Reshaping a nanobody against a HIT family protein

The surface this nanobody covers lies around a short helix near the N terminus of its target, a HIT family protein from Bacillota. The helix and nearby loops offer hydrophobic side chains with a few charges among them. Everything we say about structure and binding is predicted from models of the two proteins together, and none of it is measured.

Target sequence: MCIFCKIISKEIPSSILYEDKDTLAILDVSQVTLGHTLILPKQHFDDFRHAPDETLAHCMSVVQRVADGLEAAFEPIGFNIISNCGEAAGQSVHHLHFHLIPRYDGNDGLTLKFRASQNPNLEEILNVYNKKNNT

Starting nanobody: QVQLQESGGGLVQPGGSLRLSCAASGSISNANFLGWYRQAPGKQRELVAAIILKIYLYYADSVKGRFTISRDNAKNTVYLQMNSLKPEDTAVYYCTALLDREDEMYWGQGTQVTVSS

Here is the predicted structure of the unmutated complex.
């Protein structure tokens, strides 16, 4: 049982923003921005690739609901939604969760850096994908 | 697999102090949860203090300002400094740990703390 499973069972305390039969929304303890929230299914799945479609759809509906609440409370000017899959992508707890991160003016705690590749060959990339997937 | 052993309990007068120690047989540096629970006779076990997800310090309302949780990763030890003790703090205190990528909490055997005049 991972730490999120124990939080869901109330064995470990958390700051709950929203809870229904299948889903829990809690404040992330790091608060990289004010209102940084985790939305997670109560059933344990390692990441989005292992969860049923209906679980993923319901998680996204809860993300939307909580984002409305965060907007009312803190008036952010945007949001990032991040679900890390695998340790190379920064997943530390192997229980599916979505970071909902409100964004504000100034220097908030989230920095995303993208480095564009040099001269990408989109046709070749697409051809490889289609060949491997028989499309 | 980690074993936890508490020490530092005992009898103390109201207003006194005790420091509990919890020695782990292995590394706790990457633990997702390090905590102290207590249980008085006839009562449910309650979380007193914890280090959650390596960075968040939690304290029960009844002990805020009096108790401090800390750790020494080099010694694989978790501490609970208990100041201004009250009779209501009388309980068996248990150390717990949930290590990264593990699915079971480890528990110590407990140490008795008795606050009485």
């Amino acid at each position: 049982m991972c730490i999120f499973c124990k939080i869901i069972s109330k064995e470990i305390p958390s700051s709950i923003l929203y809870e229904d039969k299948d889903t829990l929304a809690i404040l992330d303890v790091s608060q990289v921005t004010l209102g940084h929230t985790l939305i997670l299914p109560k059933q344990h799945f390692d990441d989005f690739r292992h969860a049923p479609d209906e679980t993923l759809a319901h998680c996204m509906s809860v993300v939307q609901r909580v984002a409305d609440g965060l907007e009312a409370a803190f008036e952010p000017i945007g949001f990032n939604i991040i679900s890390n899959c695998g340790e190379a992508a920064g997943q530390s707890v192997h229980h599916l969760h979505f970071h909902l991160i409100p964004r504000y003016d100034g220097n908030d705690g989230l920095t995303l850096k993208f480095r564009a590749s040099q001269n990408p060959n989109l046709e070749e990339i697409l051809n490889v994908y289609n060949k491997k997937n028989n499309t | 697999q980690v074993q936890l052993q508490e020490s530092g309990g005992g009898l103390v007068q109201p207003g006194g102090s005790l420091r509990l120690s919890c020695a782990a047989s292995g590394s706790i540096s990457n633990a997702n949860f390090l905590g102290w629970y207590r249980q008085a006779p006839g009562k449910q076990r309650e979380l007193v203090a914890a280090i959650i997800l390596k960075i968040y310090l939690y304290y029960a309302d009844s002990v805020k300002g009096r108790f401090t949780i800390s750790r020494d990763n080099a010694k694989n030890t978790v501490y609970l400094q208990m100041n201004s003790l009250k009779p209501e703090d009388t309980a068996v205190y248990y150390c717990t740990a949930l290590l990264d990528r593990e699915d079971e909490m480890y528990w110590g055997q407990g140490t008795q703390v008795t606050v009485s005049s």

We number each chain sequentially, without an antibody numbering scheme. Mutations are always in the nanobody, and each design is compared with the parent sequence, the best one so far.

We begin with Y56L and R101N. The nanobody's Tyr56, in CDR2, lies against target Val29, while Arg101, in CDR3, forms a salt bridge with target Glu87 and a hydrogen bond to His94. Predicted affinity falls sharply. The model cannot place this variant reliably, but asparagine lacks the charge for that salt bridge, which may contribute.

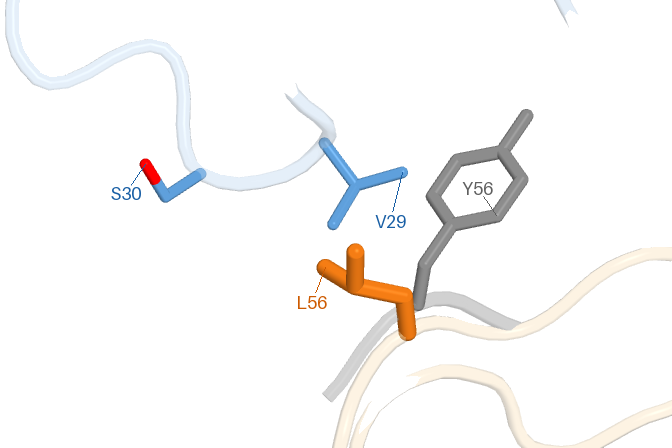
Y56L laid onto the parent pose near target Val29 and Ser30, with the old side chain gray, the new one orange and target residues blue. The close-ups each come from a single predicted structure, whose polar contacts are dashed; the text counts only contacts that most of the models share.

Next come F33E and D103R. Phe33, in CDR1, rests on target Ile12, and Asp103, in CDR3, on target Met1. The pair is predicted to destabilize the complex greatly. No dependable pose emerges, though a carboxylate would plausibly make a poor partner for isoleucine.

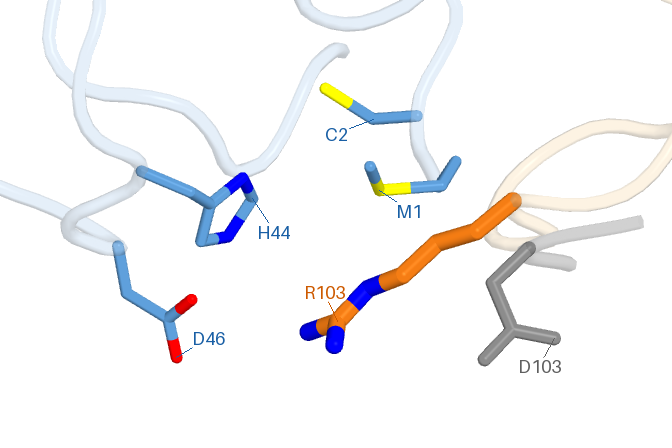
D103R laid onto the parent pose, with target Met1, Cys2, His44 and Asp46.

Y58V and L98D change a CDR2 tyrosine touching target Pro13 and a CDR3 leucine touching Ile3 and Lys6 of the target helix. This design is predicted to bind more weakly. Its placement is uncertain, but the cost of burying aspartate against Ile3 could outweigh any attraction to Lys6.

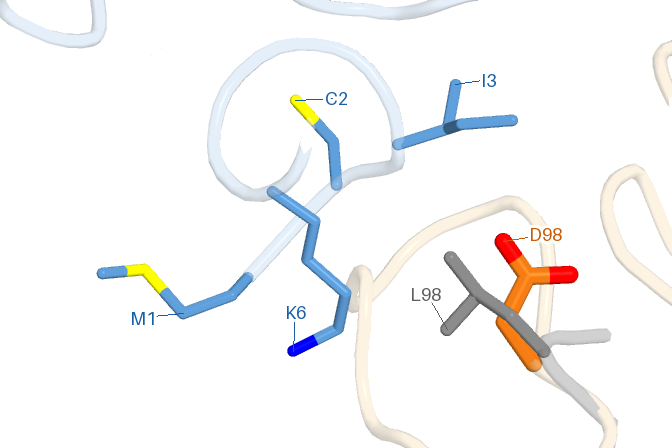
L98D laid onto the parent pose, with target Met1, Cys2, Ile3 and Lys6.

Now take L98S with D103Y, replacing the residues that meet target Ile3, Lys6 and Met1. Predicted affinity is much lower. We have no trustworthy contacts to inspect, although serine, like aspartate, would remove hydrophobic cover from the helix.

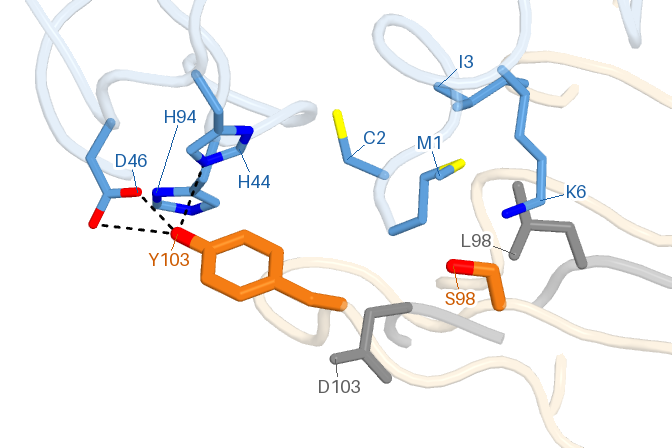
L98S and D103Y, with target residues including Met1, Ile3 and Lys6.

In I52T with R101K, the CDR2 isoleucine only grazes target Ile3, Ile12, Pro13 and Val29, and the arginine holds Glu87 and His94. The design is predicted to bind far worse, with no settled pose. Keeping the positive charge is not enough here, perhaps because lysine bonds differently or because threonine brings a hydroxyl into nonpolar surroundings.

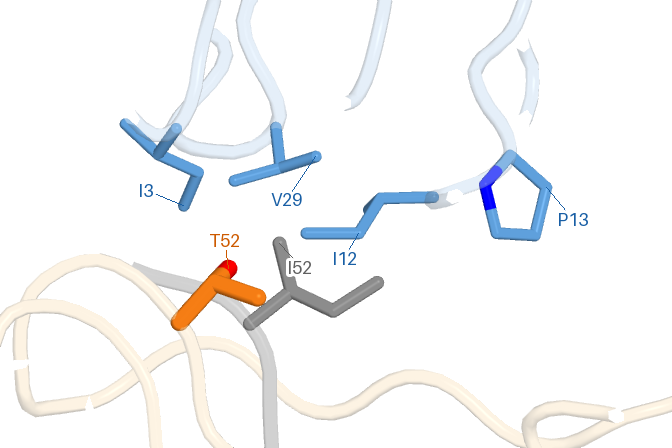
I52T among target Ile3, Ile12, Pro13 and Val29.

Y58P replaces the tyrosine on target Pro13, and E104M replaces a CDR3 glutamate with no lasting target contact. Predicted affinity falls a long way. The binding geometry is unresolved, but proline may distort the nanobody's backbone at the end of CDR2.

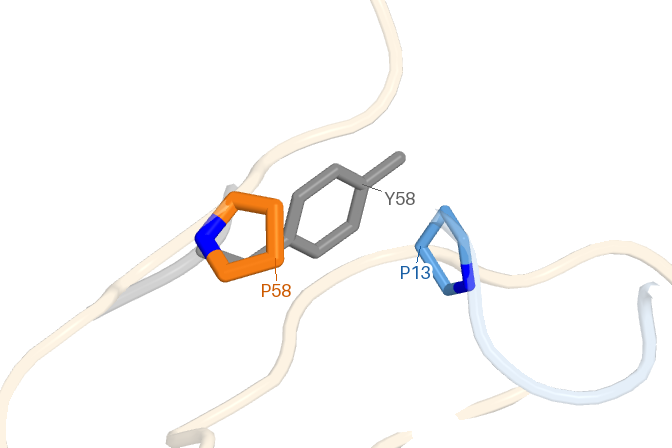
Y58P beside target Pro13.

F33L, I55V and Y56G trim side chains that contact target Ile12, Val29 and Ser30. Together they are predicted to destabilize the complex. Lost packing is a possible cause, but without a reliable pose we cannot assign it to any one position.

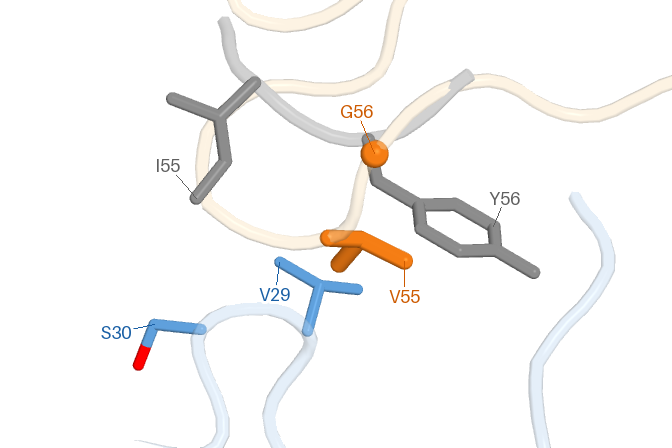
I55V and Y56G laid onto the parent pose, with target Val29 and Ser30.

Consider L53H and R101G. Leu53, in CDR2, sits against target Ile3 and Val29, and Arg101 supplies the salt bridge to Glu87. The variant is predicted to bind much more weakly. It has no convincing placement; the missing charge and a polar ring on a hydrophobic patch are both suspects.

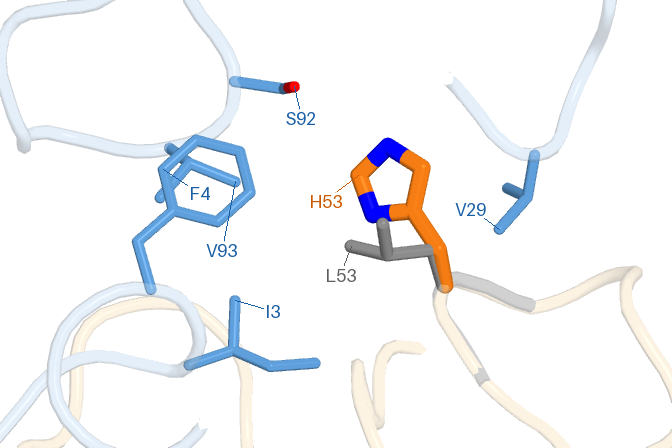
L53H laid onto the parent pose, with target residues including Ile3 and Val29.

I55L and Y56I alter the neighbors that share target Val29, with Ile55 also reaching Ser30. Predicted affinity drops steeply. Both replacements are hydrophobic, so shape may be the issue, though the pose is too uncertain to tell.

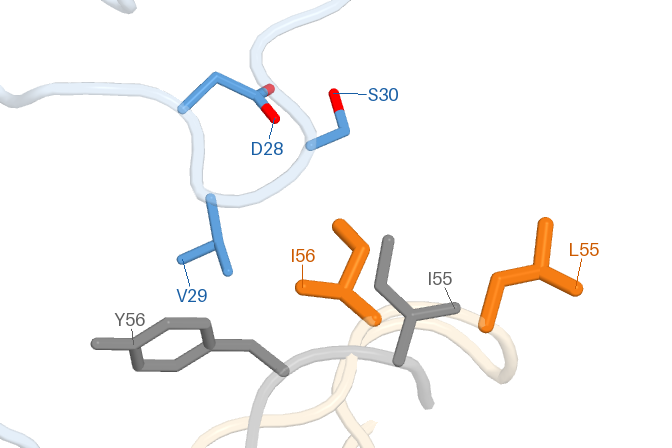
I55L and Y56I near target Asp28, Val29 and Ser30.

L53I rebranches the leucine on target Ile3 and Val29, while D100N neutralizes a CDR3 aspartate that brushes target Ser92. These conservative mutations are predicted to destabilize the complex severely. No clear pose is available to explain why.

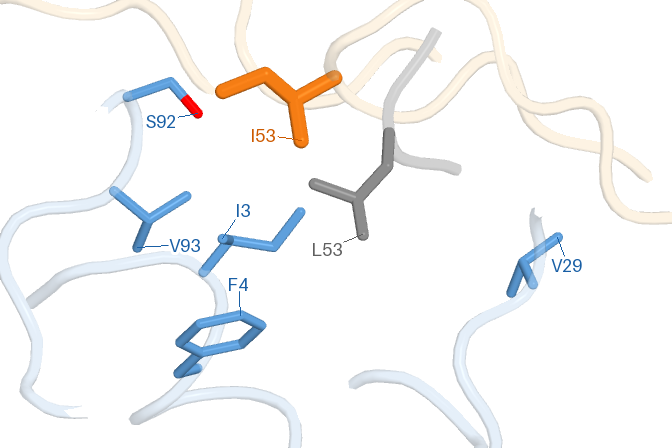
L53I with target Ile3, Phe4, Val29, Ser92 and Val93.

Then we have I52V and Y58V. Ile52 lightly touches target Ile3, Ile12, Pro13 and Val29, and Tyr58 leans on Pro13. Predicted affinity rises sharply, and this becomes the parent sequence. Val52 skims Ile3 and Val29, Val58 now packs on Val29, and the nanobody's Met105 gains contact with target Ile12. Smaller hydrophobic side chains may let the surfaces settle together. Y58V also appeared in a losing design, which suggests that L98D was the liability there or that Val58 needs Val52.

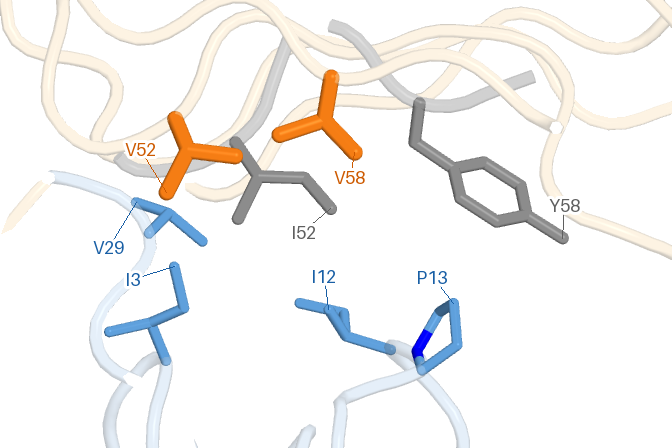
I52V and Y58V with target Ile3, Ile12, Pro13 and Val29.

On this parent we try F33L, K54Y and Y56G. Phe33 covers target Ile3 and Ile12, Lys54 in CDR2 has no steady partner, and Tyr56 covers Val29 and Ser30. The design is predicted to bind more tightly, and all three mutations carry forward. The pose shifts, and Tyr54 nestles against target Phe4, Leu38, Val93 and His99, with a backbone hydrogen bond to Val29. Leu33 keeps the phenylalanine's partners, while Gly56 hardly touches Val29. In the nanobody framework, Tyr37 trades its hydrogen bond with the backbone of target Glu11 for one with the side chain, and Leu47 leaves target Pro13. F33L and Y56G were in a losing design earlier, so the aromatic ring filling a largely hydrophobic pocket is the likeliest gain, though it is not tested alone.

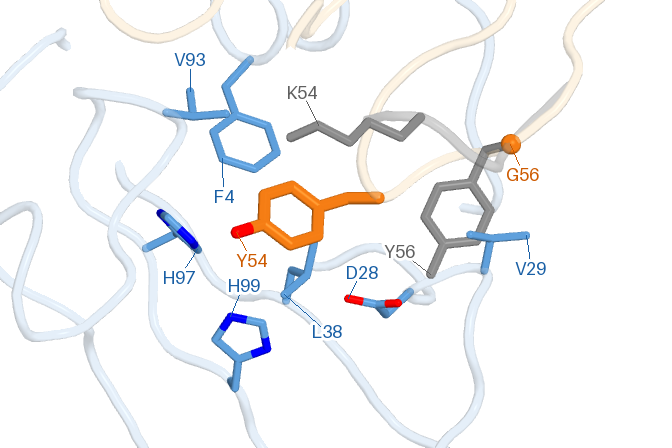
K54Y and Y56G, with the old binder laid onto the new pose, near target Phe4, Val29, Leu38, Val93 and His99.

I55V and M105E follow. In the shifted pose, Ile55 contacts target Ile7, and Met105, in CDR3, lies along target Lys6. The pair is predicted to stabilize the complex and joins the parent sequence. Val55 still reaches Ile7, and Glu105 forms a salt bridge with Lys6, although the nanobody's Asp103 loses a backbone hydrogen bond to target Met1. The charge pairing is a plausible reason, but we cannot separate the two mutations.

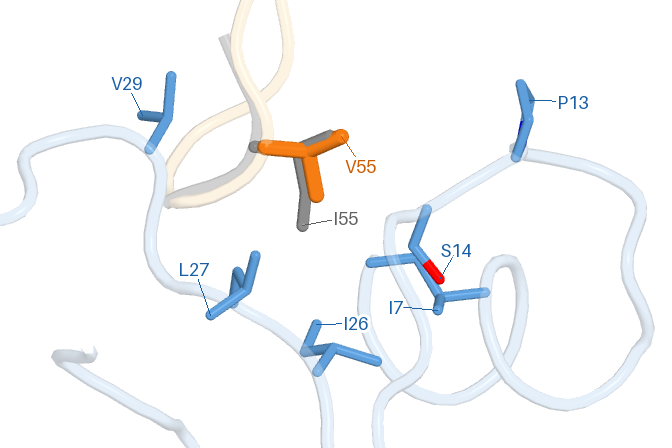
I55V with target residues including Ile7, Pro13 and Val29.

Now come L53S, L98F and R101V. Leu53 only brushes target Ile3, Ser92 and Val93, Leu98 packs on Cys2 and Ile3, and Arg101 by now just grazes His94. Predicted affinity is lower. Ser53 barely meets Ile3, Phe98 extends its contacts to Met1, and Val101 has no stable partner. New hydrogen bonds link nanobody Tyr54 to target Ser92 and Asp100 to the backbone of target His94, but Leu33 and Val52 both come off target Ile3. That lost hydrophobic packing may outweigh the additions.

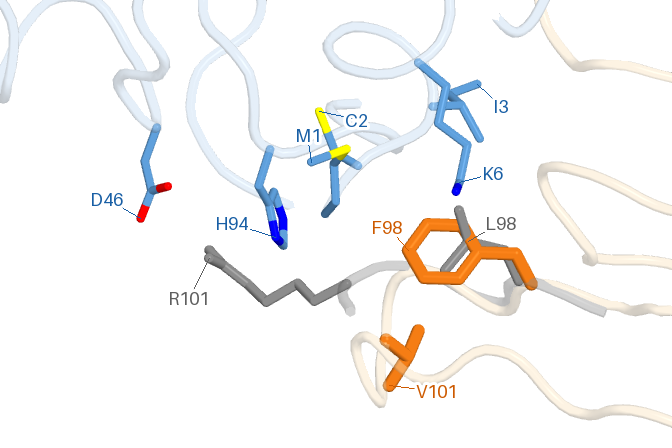
L98F and R101V with target residues including Met1, Cys2, Ile3 and His94.

L98F returns with D100Q, changing the leucine on target Cys2 and Ile3 and the aspartate that skims Ser92 and His94. This design is predicted to bind worse. Phe98 keeps only a faint contact with Met1, and Gln100 lightly touches Glu87, Ser92 and His94, while the nanobody's Asn32 gains a hydrogen bond to the Ser92 backbone. Both designs with Phe98 give up some packing on Ile3, so the ring may fit awkwardly here.

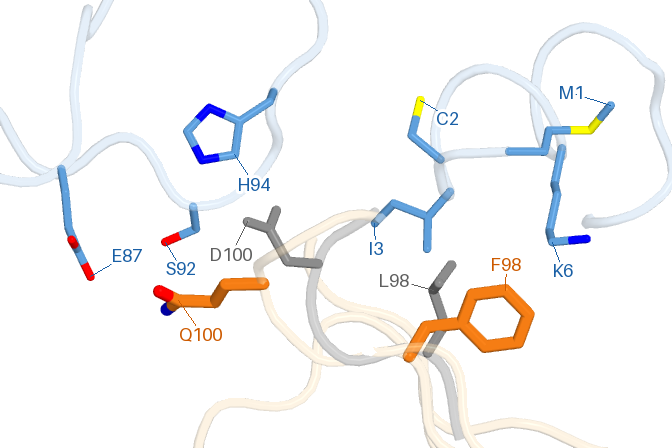
L98F and D100Q with target residues including Met1, Ile3, Ser92 and His94.

With L53F and Y54S, we change a leucine at the fringe of target Ile3, Ser92 and Val93, and the tyrosine lodged among Phe4, Leu38, Val93 and His99. Predicted affinity falls. Phe53 packs on Val93, and Ser54 keeps Phe4 and the backbone bond to Val29 but no longer reaches the rest of the pocket. A ring next door apparently cannot make up for that.

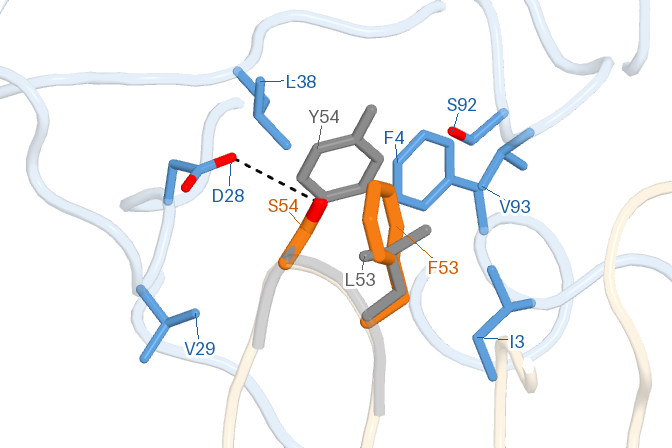
L53F and Y54S with target residues including Phe4, Val29, Leu38 and Val93.

Y54T, V55I and R101H alter the same pocket tyrosine, the valine on target Ile7 and the arginine grazing His94. The variant is predicted to bind far more weakly. Thr54 retains only Leu38 and the backbone bond to Val29, Ile55 stays on Ile7, and His101 finds no steady contact. As with serine, an underfilled pocket is the likely cost.

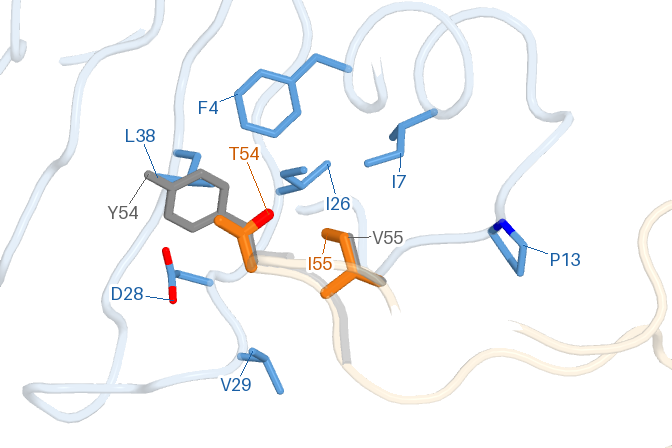
Y54T and V55I with target residues including Phe4, Ile7, Val29 and Leu38.

G56N and D100L replace residues in slight contact with the target, the glycine at Val29 and the aspartate at Ser92 and His94. They are predicted to destabilize the complex greatly. Leu100 touches as lightly as the aspartate did, Asn56 packs on Val29, and the nanobody's Leu98 picks up target Lys6. But Tyr54 loses target Phe4, Leu38 and its backbone bond to Val29. In this pose, a side chain at position 56 may pry the tyrosine from its seat.

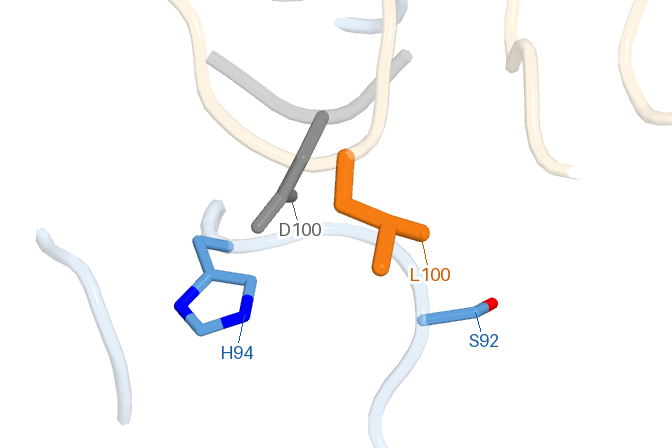
D100L beside target Ser92 and His94.

The best design overall carries F33L, I52V, K54Y, I55V, Y56G, Y58V and M105E. It is predicted to bind far better than the starting nanobody, and its interface is modelled with confidence.

Its sequence: QVQLQESGGGLVQPGGSLRLSCAASGSISNANLLGWYRQAPGKQRELVAAIVLYVGLVYADSVKGRFTISRDNAKNTVYLQMNSLKPEDTAVYYCTALLDREDEEYWGQGTQVTVSS

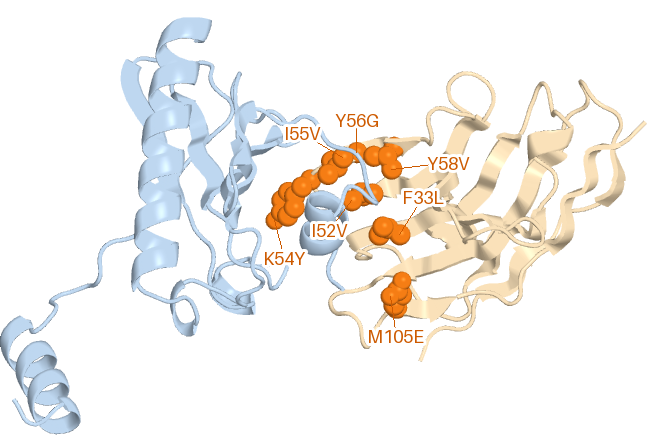
The whole final complex, with the target pale blue, the nanobody pale orange and side chains that differ from the start as orange spheres.

So what does this target want? The predictions favor an aromatic side chain at nanobody position 54, reaching target Phe4, Leu38, Val93 and His99, with its backbone bonded to Val29 and glycine nearby at 56. They favor modest aliphatic residues over the target's N-terminal patch: Leu33 and Val52 on Ile3 and Ile12, Val55 on Ile7, Val58 on Ile12 and Pro13, and Leu98 on Cys2 and Ile3. Polar residues complete the interface, with nanobody Tyr37 hydrogen bonded to target Glu11, Glu105 paired with Lys6, Asn32 against Ile3 and Glu102 against Met1.

The predictions argue against small polar residues at 54, a side chain that crowds position 56 once the pocket is filled, and polar or aromatic replacements for Leu98. Because every mutation came with others, these preferences are inferences, and they apply best in combination.